Interviewer: The target is the ribosomal silencing factor RsfS from a Hydrogenedentes bacterium, with this sequence: MLRIGTIAADYKAIDLRAYDVRDLTLIADSFVICSAASEPQFKAIANGIRDRMKKAGVRLLRSEGEPRGGWRVLDYGIVIVHIFREEARAFYDLDGLWGDAPAIDLGSSEKPER

The starting minibinder is: SVFDEIREILRERVDEIESDNRAFSGYSGELSDGYELRFMIYRLRDGRFVVSRAGVEIDGREVVAENVSSRDPDEFIDEIVEEMRDDIEEILS

The two are predicted to dock like this:
């Protein structure tokens, strides 16, 4: 989970958020949601996560979505990653849907240390 | 009909969630008339199917079903379609 957050941040993902969904679903532990400002950034985030997770030995179970639809889901089993173009994220409003789930702090662990 | 097509696509995604034991299934694509359908369905631990928004775009106008949830997949699908029905019929009339 933290590795995916780091990768997304490295690719400048916008509004990167993670939710602890262990109490909401039987299968996944967390949902990661982020946005891209452009089609090239959208592809870079999706490909960057997939490539770096493969290099780390983490198997992608499935991928859904198309660039035209403005979203891509990368299913790693215990973590499900949602990458959106901004208008698609506003439409689907997953932050509203999952807003009552505990948030996972992706940002505070990156600061203190060199 | 457009409603039958929407219902069939929703059914396929609900069936995928159940048969593959998935937390999520989504869709964005064209219906046979060229209208655009999009949604994301999740299944919760308590057995409910949920969608925040499901939308159909017809001639630049978007009809939306919002905040639908049910433990019964047939009821879930029916509620989504019925929330859209009047607005779709108005656009197409």

Every structure and binding outcome here is computed, not measured.

Is Phe24Leu/Leu44Val in the binder predicted to be deleterious to binding?

Designer: No, it is predicted to be advantageous and becomes the incumbent. On the first strand, Phe24 lies against the target's Glu64, Trp71 and Val73, whereas leucine settles on Val73 and Ile80, a plausible aliphatic match. Val44 keeps the contact with target Trp98, and binder Tyr27 gains a backbone hydrogen bond to target Tyr92. Neither mutation can take sole credit.

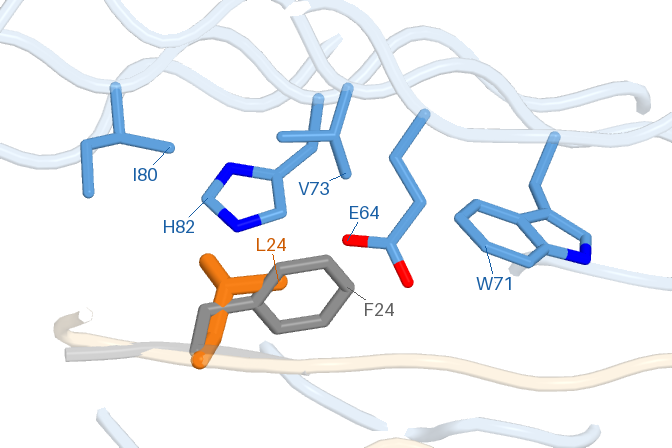
Phe24Leu near target Glu64, Trp71, Val73 and Ile80, with the old side chain gray, the new one orange and target residues blue. Throughout, dashed lines are the polar contacts of just the one model drawn; the text counts only contacts that most of the models share.

Interviewer: Is predicted binding worse or better with Ser28Gly?

Designer: Worse. Ser28, on the same strand, rests against target Trp71 and hydrogen-bonds to it. Glycine only grazes that area, so the lost hydroxyl probably matters, though added backbone flexibility could contribute.

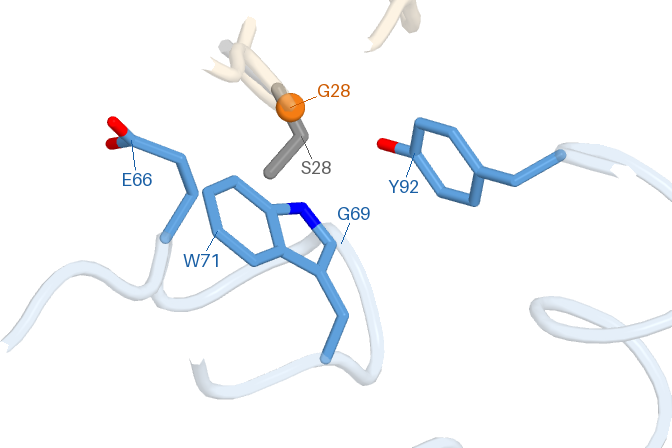
Ser28Gly beside target Glu66, Trp71 and Tyr92.

Interviewer: Does the Leu24Ile/Glu62Met mutant still hold onto the target as well in the model?

Designer: No, it is predicted to hold on less well. Ile24 still meets target Val73 and Ile80, and Met62, like the glutamate, lies on target Phe91. These contacts don't explain the drop.

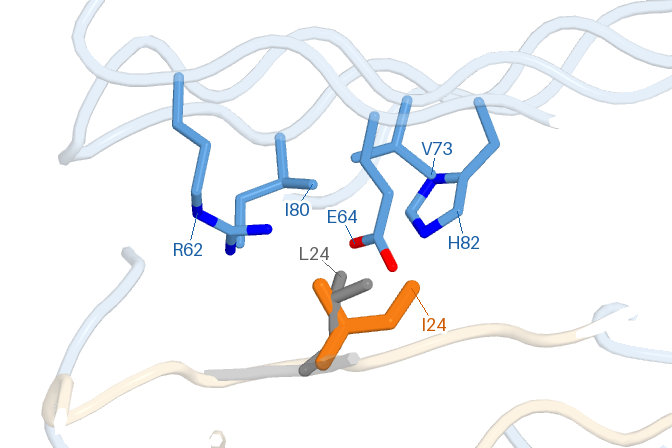
Leu24Ile near target Val73, Ile80 and His82.

Interviewer: Should I prioritize Ser28Ile/Arg45Ile when choosing binders to make?

Designer: No, predicted binding falls. Ile28 leaves target Trp71 for Glu66 and Gly69. In a binder loop, Ile45 keeps the backbone pairing with target Leu24 but cannot make arginine's hydrogen bonds to the backbone of target Arg22 and Thr25. Binder Tyr27 also loses its bond. Any of these losses could contribute.

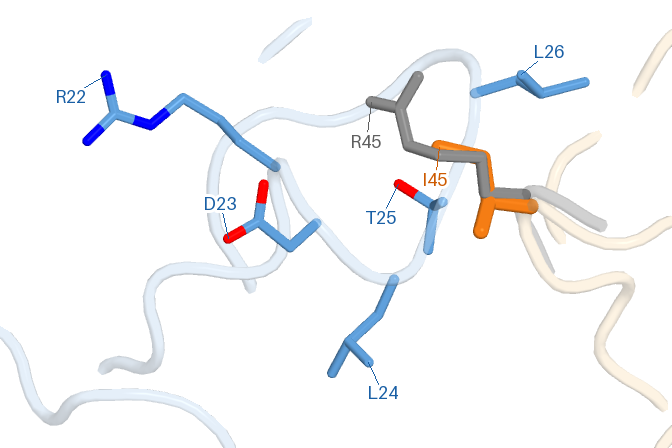
Arg45Ile along the target loop from Arg22 to Leu26.

Interviewer: How would you tag Ser52Gln: better, worse or tie?

Designer: Better, by prediction, so it joins the incumbent. Serine at this loop position touches target Leu97. Glutamine keeps that contact and also reaches target Asp93, hydrogen-bonding to it. The longer polar side chain seems to suit this acidic spot.

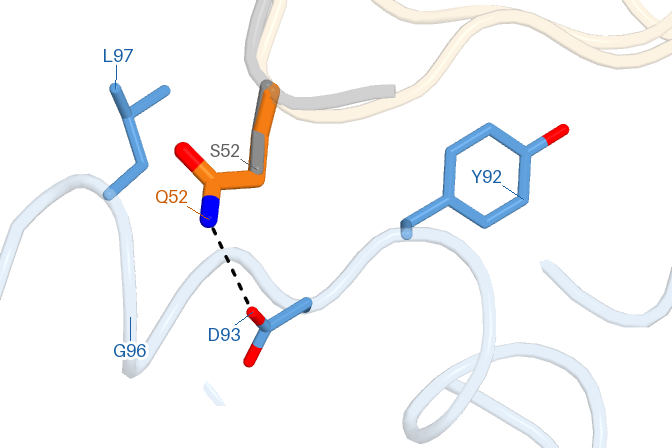
Ser52Gln beside target Asp93 and Leu97.

Interviewer: Is Glu30Tyr/Met40Trp expected to harm binding?

Designer: Yes, severely, and no reliable complex is predicted. In the incumbent, Glu30 forms a salt bridge with target Arg68, and Met40, on the second strand, nestles against target Trp71, Phe84 and Tyr92. Tyrosine removes the charge, and tryptophan may be too bulky where flexible methionine fits.

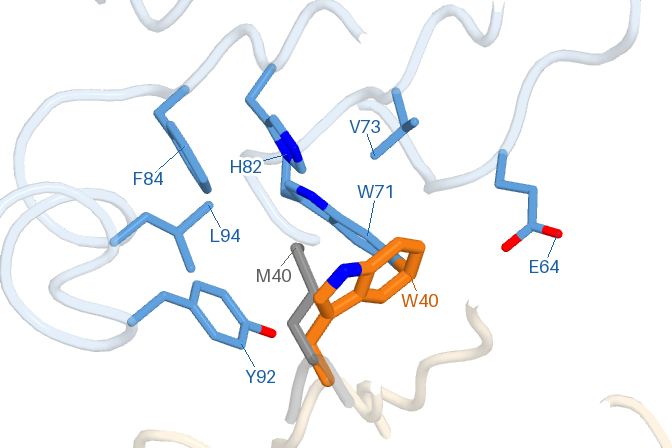
Met40Trp among target Trp71, Phe84 and Tyr92.

Interviewer: Does Asp20Glu make modelled binding worse or better?

Designer: Neither, so the incumbent stays. Asp20, in the binder's helix, has no consistent partner, and glutamate only brushes target Arg62, apparently too lightly to matter.

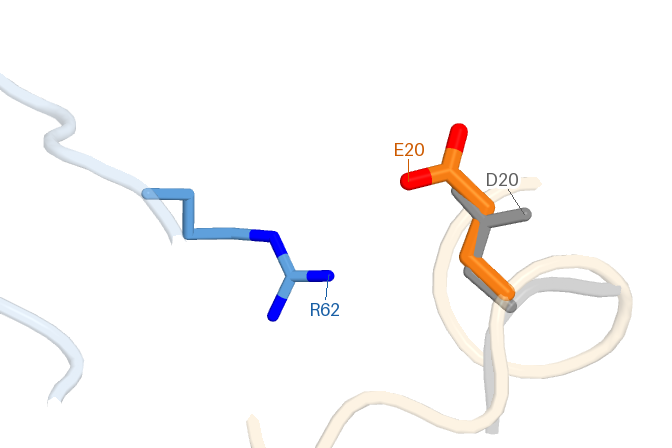
Asp20Glu near target Arg62.

Interviewer: Is Glu36Gln/Arg53Trp predicted to grip the target as well as the incumbent?

Designer: No, far less well, and the model cannot place it with confidence. Glu36, on the second strand, normally pairs with target Arg68, while Arg53 lies on target Phe91 and hydrogen-bonds to its backbone. Neutralizing the acid or replacing that long donor with a rigid ring could be responsible.

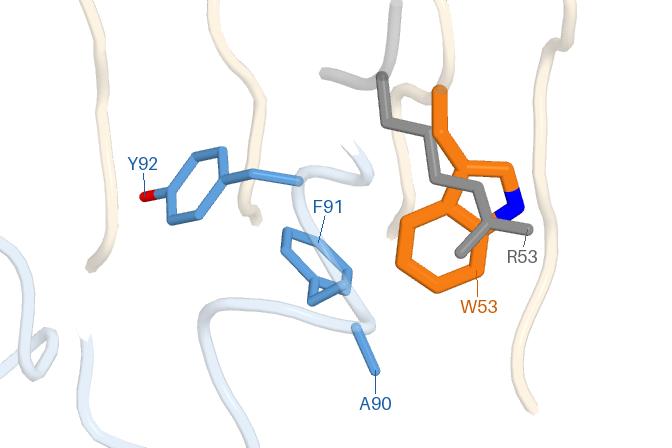
Arg53Trp beside target Ala90, Phe91 and Tyr92.

Interviewer: Should Tyr27Pro/Met40Ala be a priority?

Designer: No, expected binding falls. Proline, which lacks an amide hydrogen and suits strands poorly, loses the backbone bond to target Tyr92. Ala40 keeps target Trp71 but no longer reaches Phe84 or Tyr92. Contacts shift elsewhere too, and a new salt bridge from binder Asp20 to target Arg62 evidently doesn't compensate.

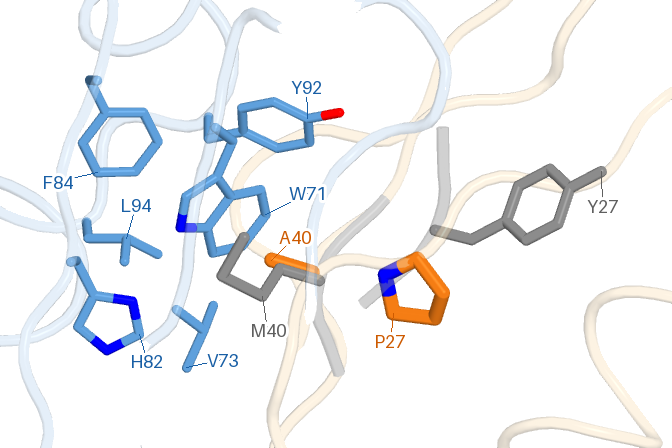
Met40Ala and Tyr27Pro with target Trp71, Phe84 and Tyr92.

Interviewer: Better, worse or tie for Arg38His/Gln52Tyr?

Designer: Much worse in the prediction, with no trustworthy binding arrangement. Arg38, on the second strand, bridges to target Glu87 and lies across Phe91 and Tyr92. Histidine is shorter and mostly neutral, while tyrosine may fit poorly where Gln52 bonds to target Asp93. Their effects can't be separated.

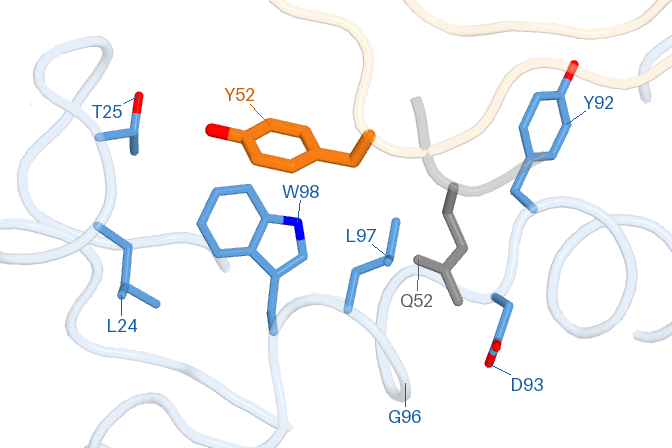
Gln52Tyr near target Asp93, Leu97 and Trp98.

Interviewer: Is Glu36Ala/Arg38Gln deleterious in the model?

Designer: Yes, strongly. The salt bridges to target Arg68 and Glu87 both vanish, Gln38 retains only target Phe91, and binder Ser28 loses its bond to target Trp71. Together with the earlier mutants at these positions, this suggests that the charges matter.

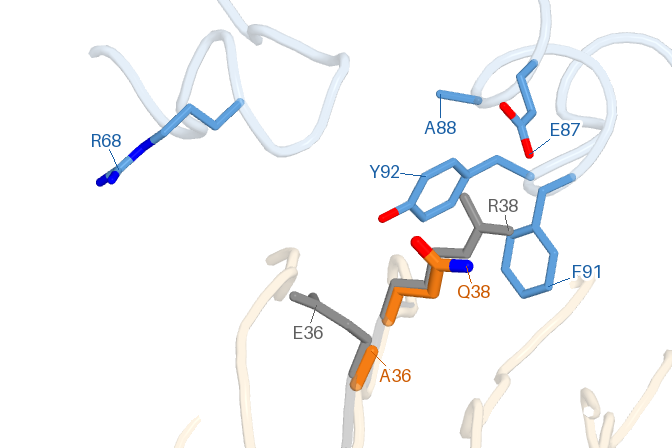
Arg38Gln and Glu36Ala with target Arg68, Glu87, Phe91 and Tyr92.

Interviewer: Is computed binding worse or better with Met40Phe/Tyr42Leu?

Designer: Far worse. Phe40 extends its reach to target Val73 and Leu94, but Leu42 gives up a lot. Tyr42, on the second strand, sits among target Phe31, Leu94, Leu97 and Trp98 and hydrogen-bonds to His82. Leucine keeps only Leu97 and Trp98, and binder Val44 slips off Trp98.

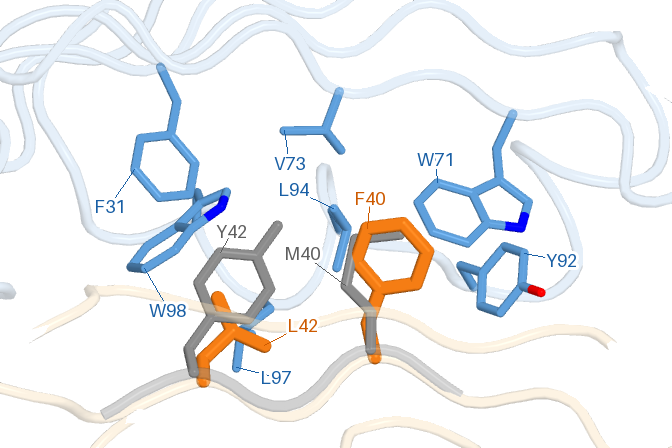
Met40Phe and Tyr42Leu among target Phe31, Trp71, Leu94, Leu97 and Trp98.

Interviewer: Does Arg22Leu hold on as well in the prediction?

Designer: Yes, about as well, and it isn't carried forward. The binder's loop residue Arg22 pairs with target Glu64 but sits near the like-charged Arg62. Leucine removes both attraction and repulsion while still touching Arg62, and binder Leu24 and Ser25 gain hydrogen bonds. The changes may cancel.

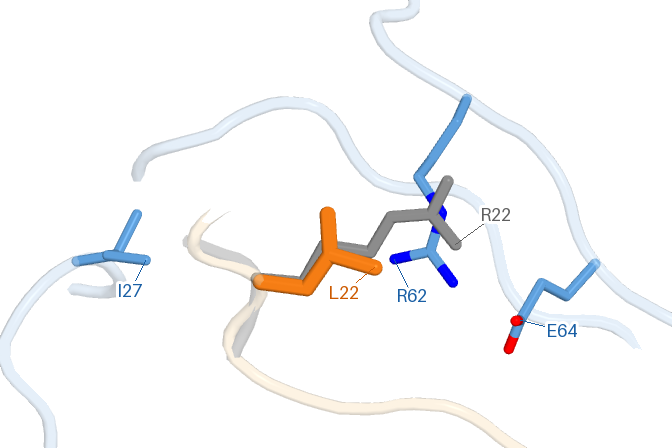
Arg22Leu beside target Arg62 and Glu64.

Interviewer: Would you prioritize Phe3Leu/Tyr42Leu?

Designer: No, predicted binding falls sharply. Neither residue at helix position 3 steadily contacts the target. Leu42 again loses target His82 and Leu94, and binder Tyr27 loses its backbone bond. Tyr42Leu is shared by two large drops, making it the likely cause, although Phe3Leu could affect the fold.

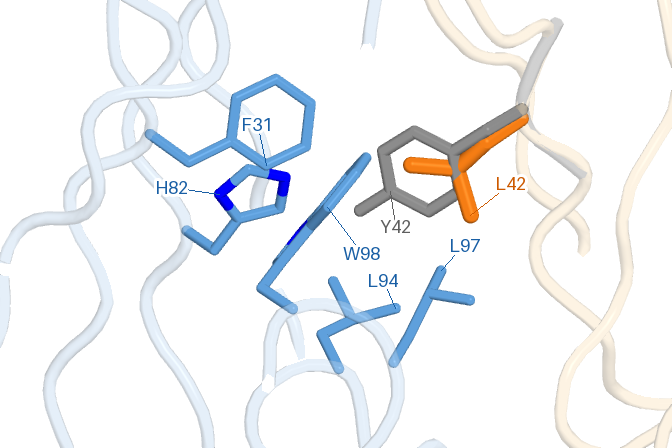
Tyr42Leu among target Phe31, His82, Leu94, Leu97 and Trp98.

Interviewer: Which tag fits Glu16Arg/Gln52Arg: better, worse or tie?

Designer: Better, as predicted, and it becomes the incumbent. Glu16, in the helix, sits near the like-charged target Glu64, and arginine turns that into a salt bridge. Arg52 replaces the hydrogen bond to target Asp93 with a salt bridge and keeps Leu97. Binder Ser25 also gains a bond to Glu64. Charge matching plausibly explains the gain, though each mutation's share is unknown.

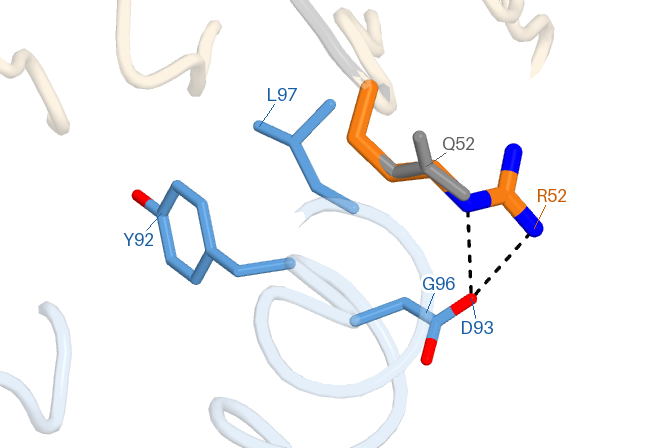
Gln52Arg beside target Asp93 and Leu97.

Interviewer: Is Asn21Gln/Ser28Met predicted to be deleterious?

Designer: Yes. Loop position 21 only skims target Ile27 either way. Met28 trades target Trp71 for Gly69, and binder Ser25 and Gly26 lose their bonds to target Glu64, although binder Arg22 finds new partners. Every replacement tried for Ser28 forfeits the Trp71 hydrogen bond, which points to a need for the small hydroxyl.

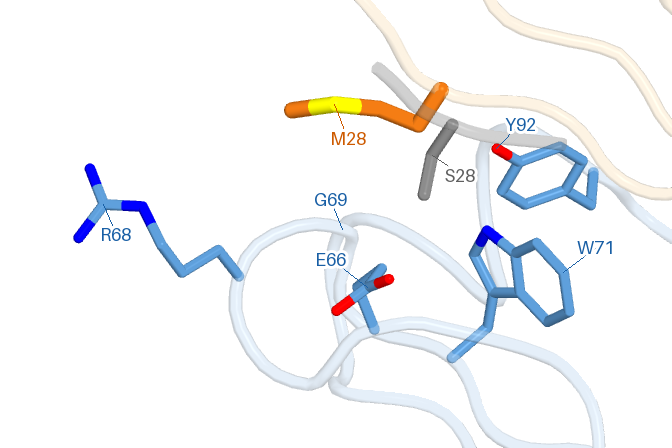
Ser28Met near target Glu66, Gly69 and Trp71.

Interviewer: Which design comes out best overall?

Designer: The one carrying Glu16Arg/Phe24Leu/Leu44Val/Ser52Arg, which is predicted to bind far better than the start, with a confidently modelled interface: SVFDEIREILRERVDRIESDNRALSGYSGELSDGYELRFMIYRVRDGRFVVRRAGVEIDGREVVAENVSSRDPDEFIDEIVEEMRDDIEEILS

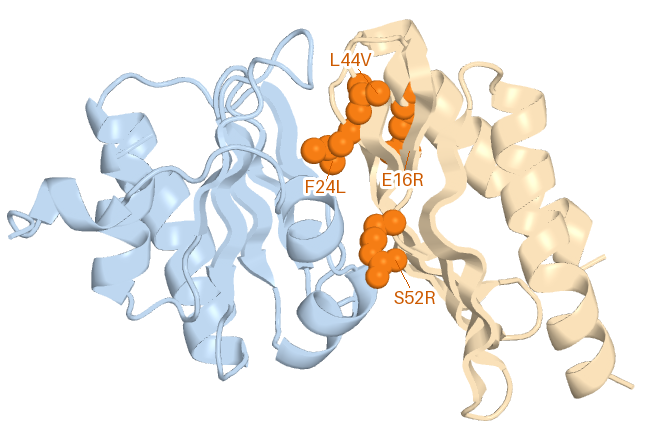
The final complex, with the target pale blue, the binder pale orange and side chains that differ from the start as orange spheres.

Interviewer: What does this target want from a binder?

Designer: The predictions favor a hydrophobic center presented on the binder's strands. Tyr42 offers a ring to the target's Phe31, Leu94, Leu97 and Trp98 and a hydroxyl to His82. Flexible Met40 fits the aromatic patch around target Trp71, Leu24 covers Val73 and Ile80, and Val44 meets Trp98.

Around that center, they favor matched polar groups: Ser28 for target Trp71, arginines at 16, 38 and 52 for target Glu64, Glu87 and Asp93, and probably the acids at 30 and 36 for target Arg68. Binder Arg45 and Arg53 hydrogen-bond to the target's backbone, while Gly26 and Tyr27 bond through their own. Binder positions 20 and 22 tolerate the changes tried.

The predictions argue against replacing Ser28 or shrinking Tyr42. On the less certain evidence of paired mutations, they also disfavor proline at 27, much smaller or bulkier residues at 40, aromatic rings at 52 or 53, and removing the charges that pair with the target's Arg68 and Glu87.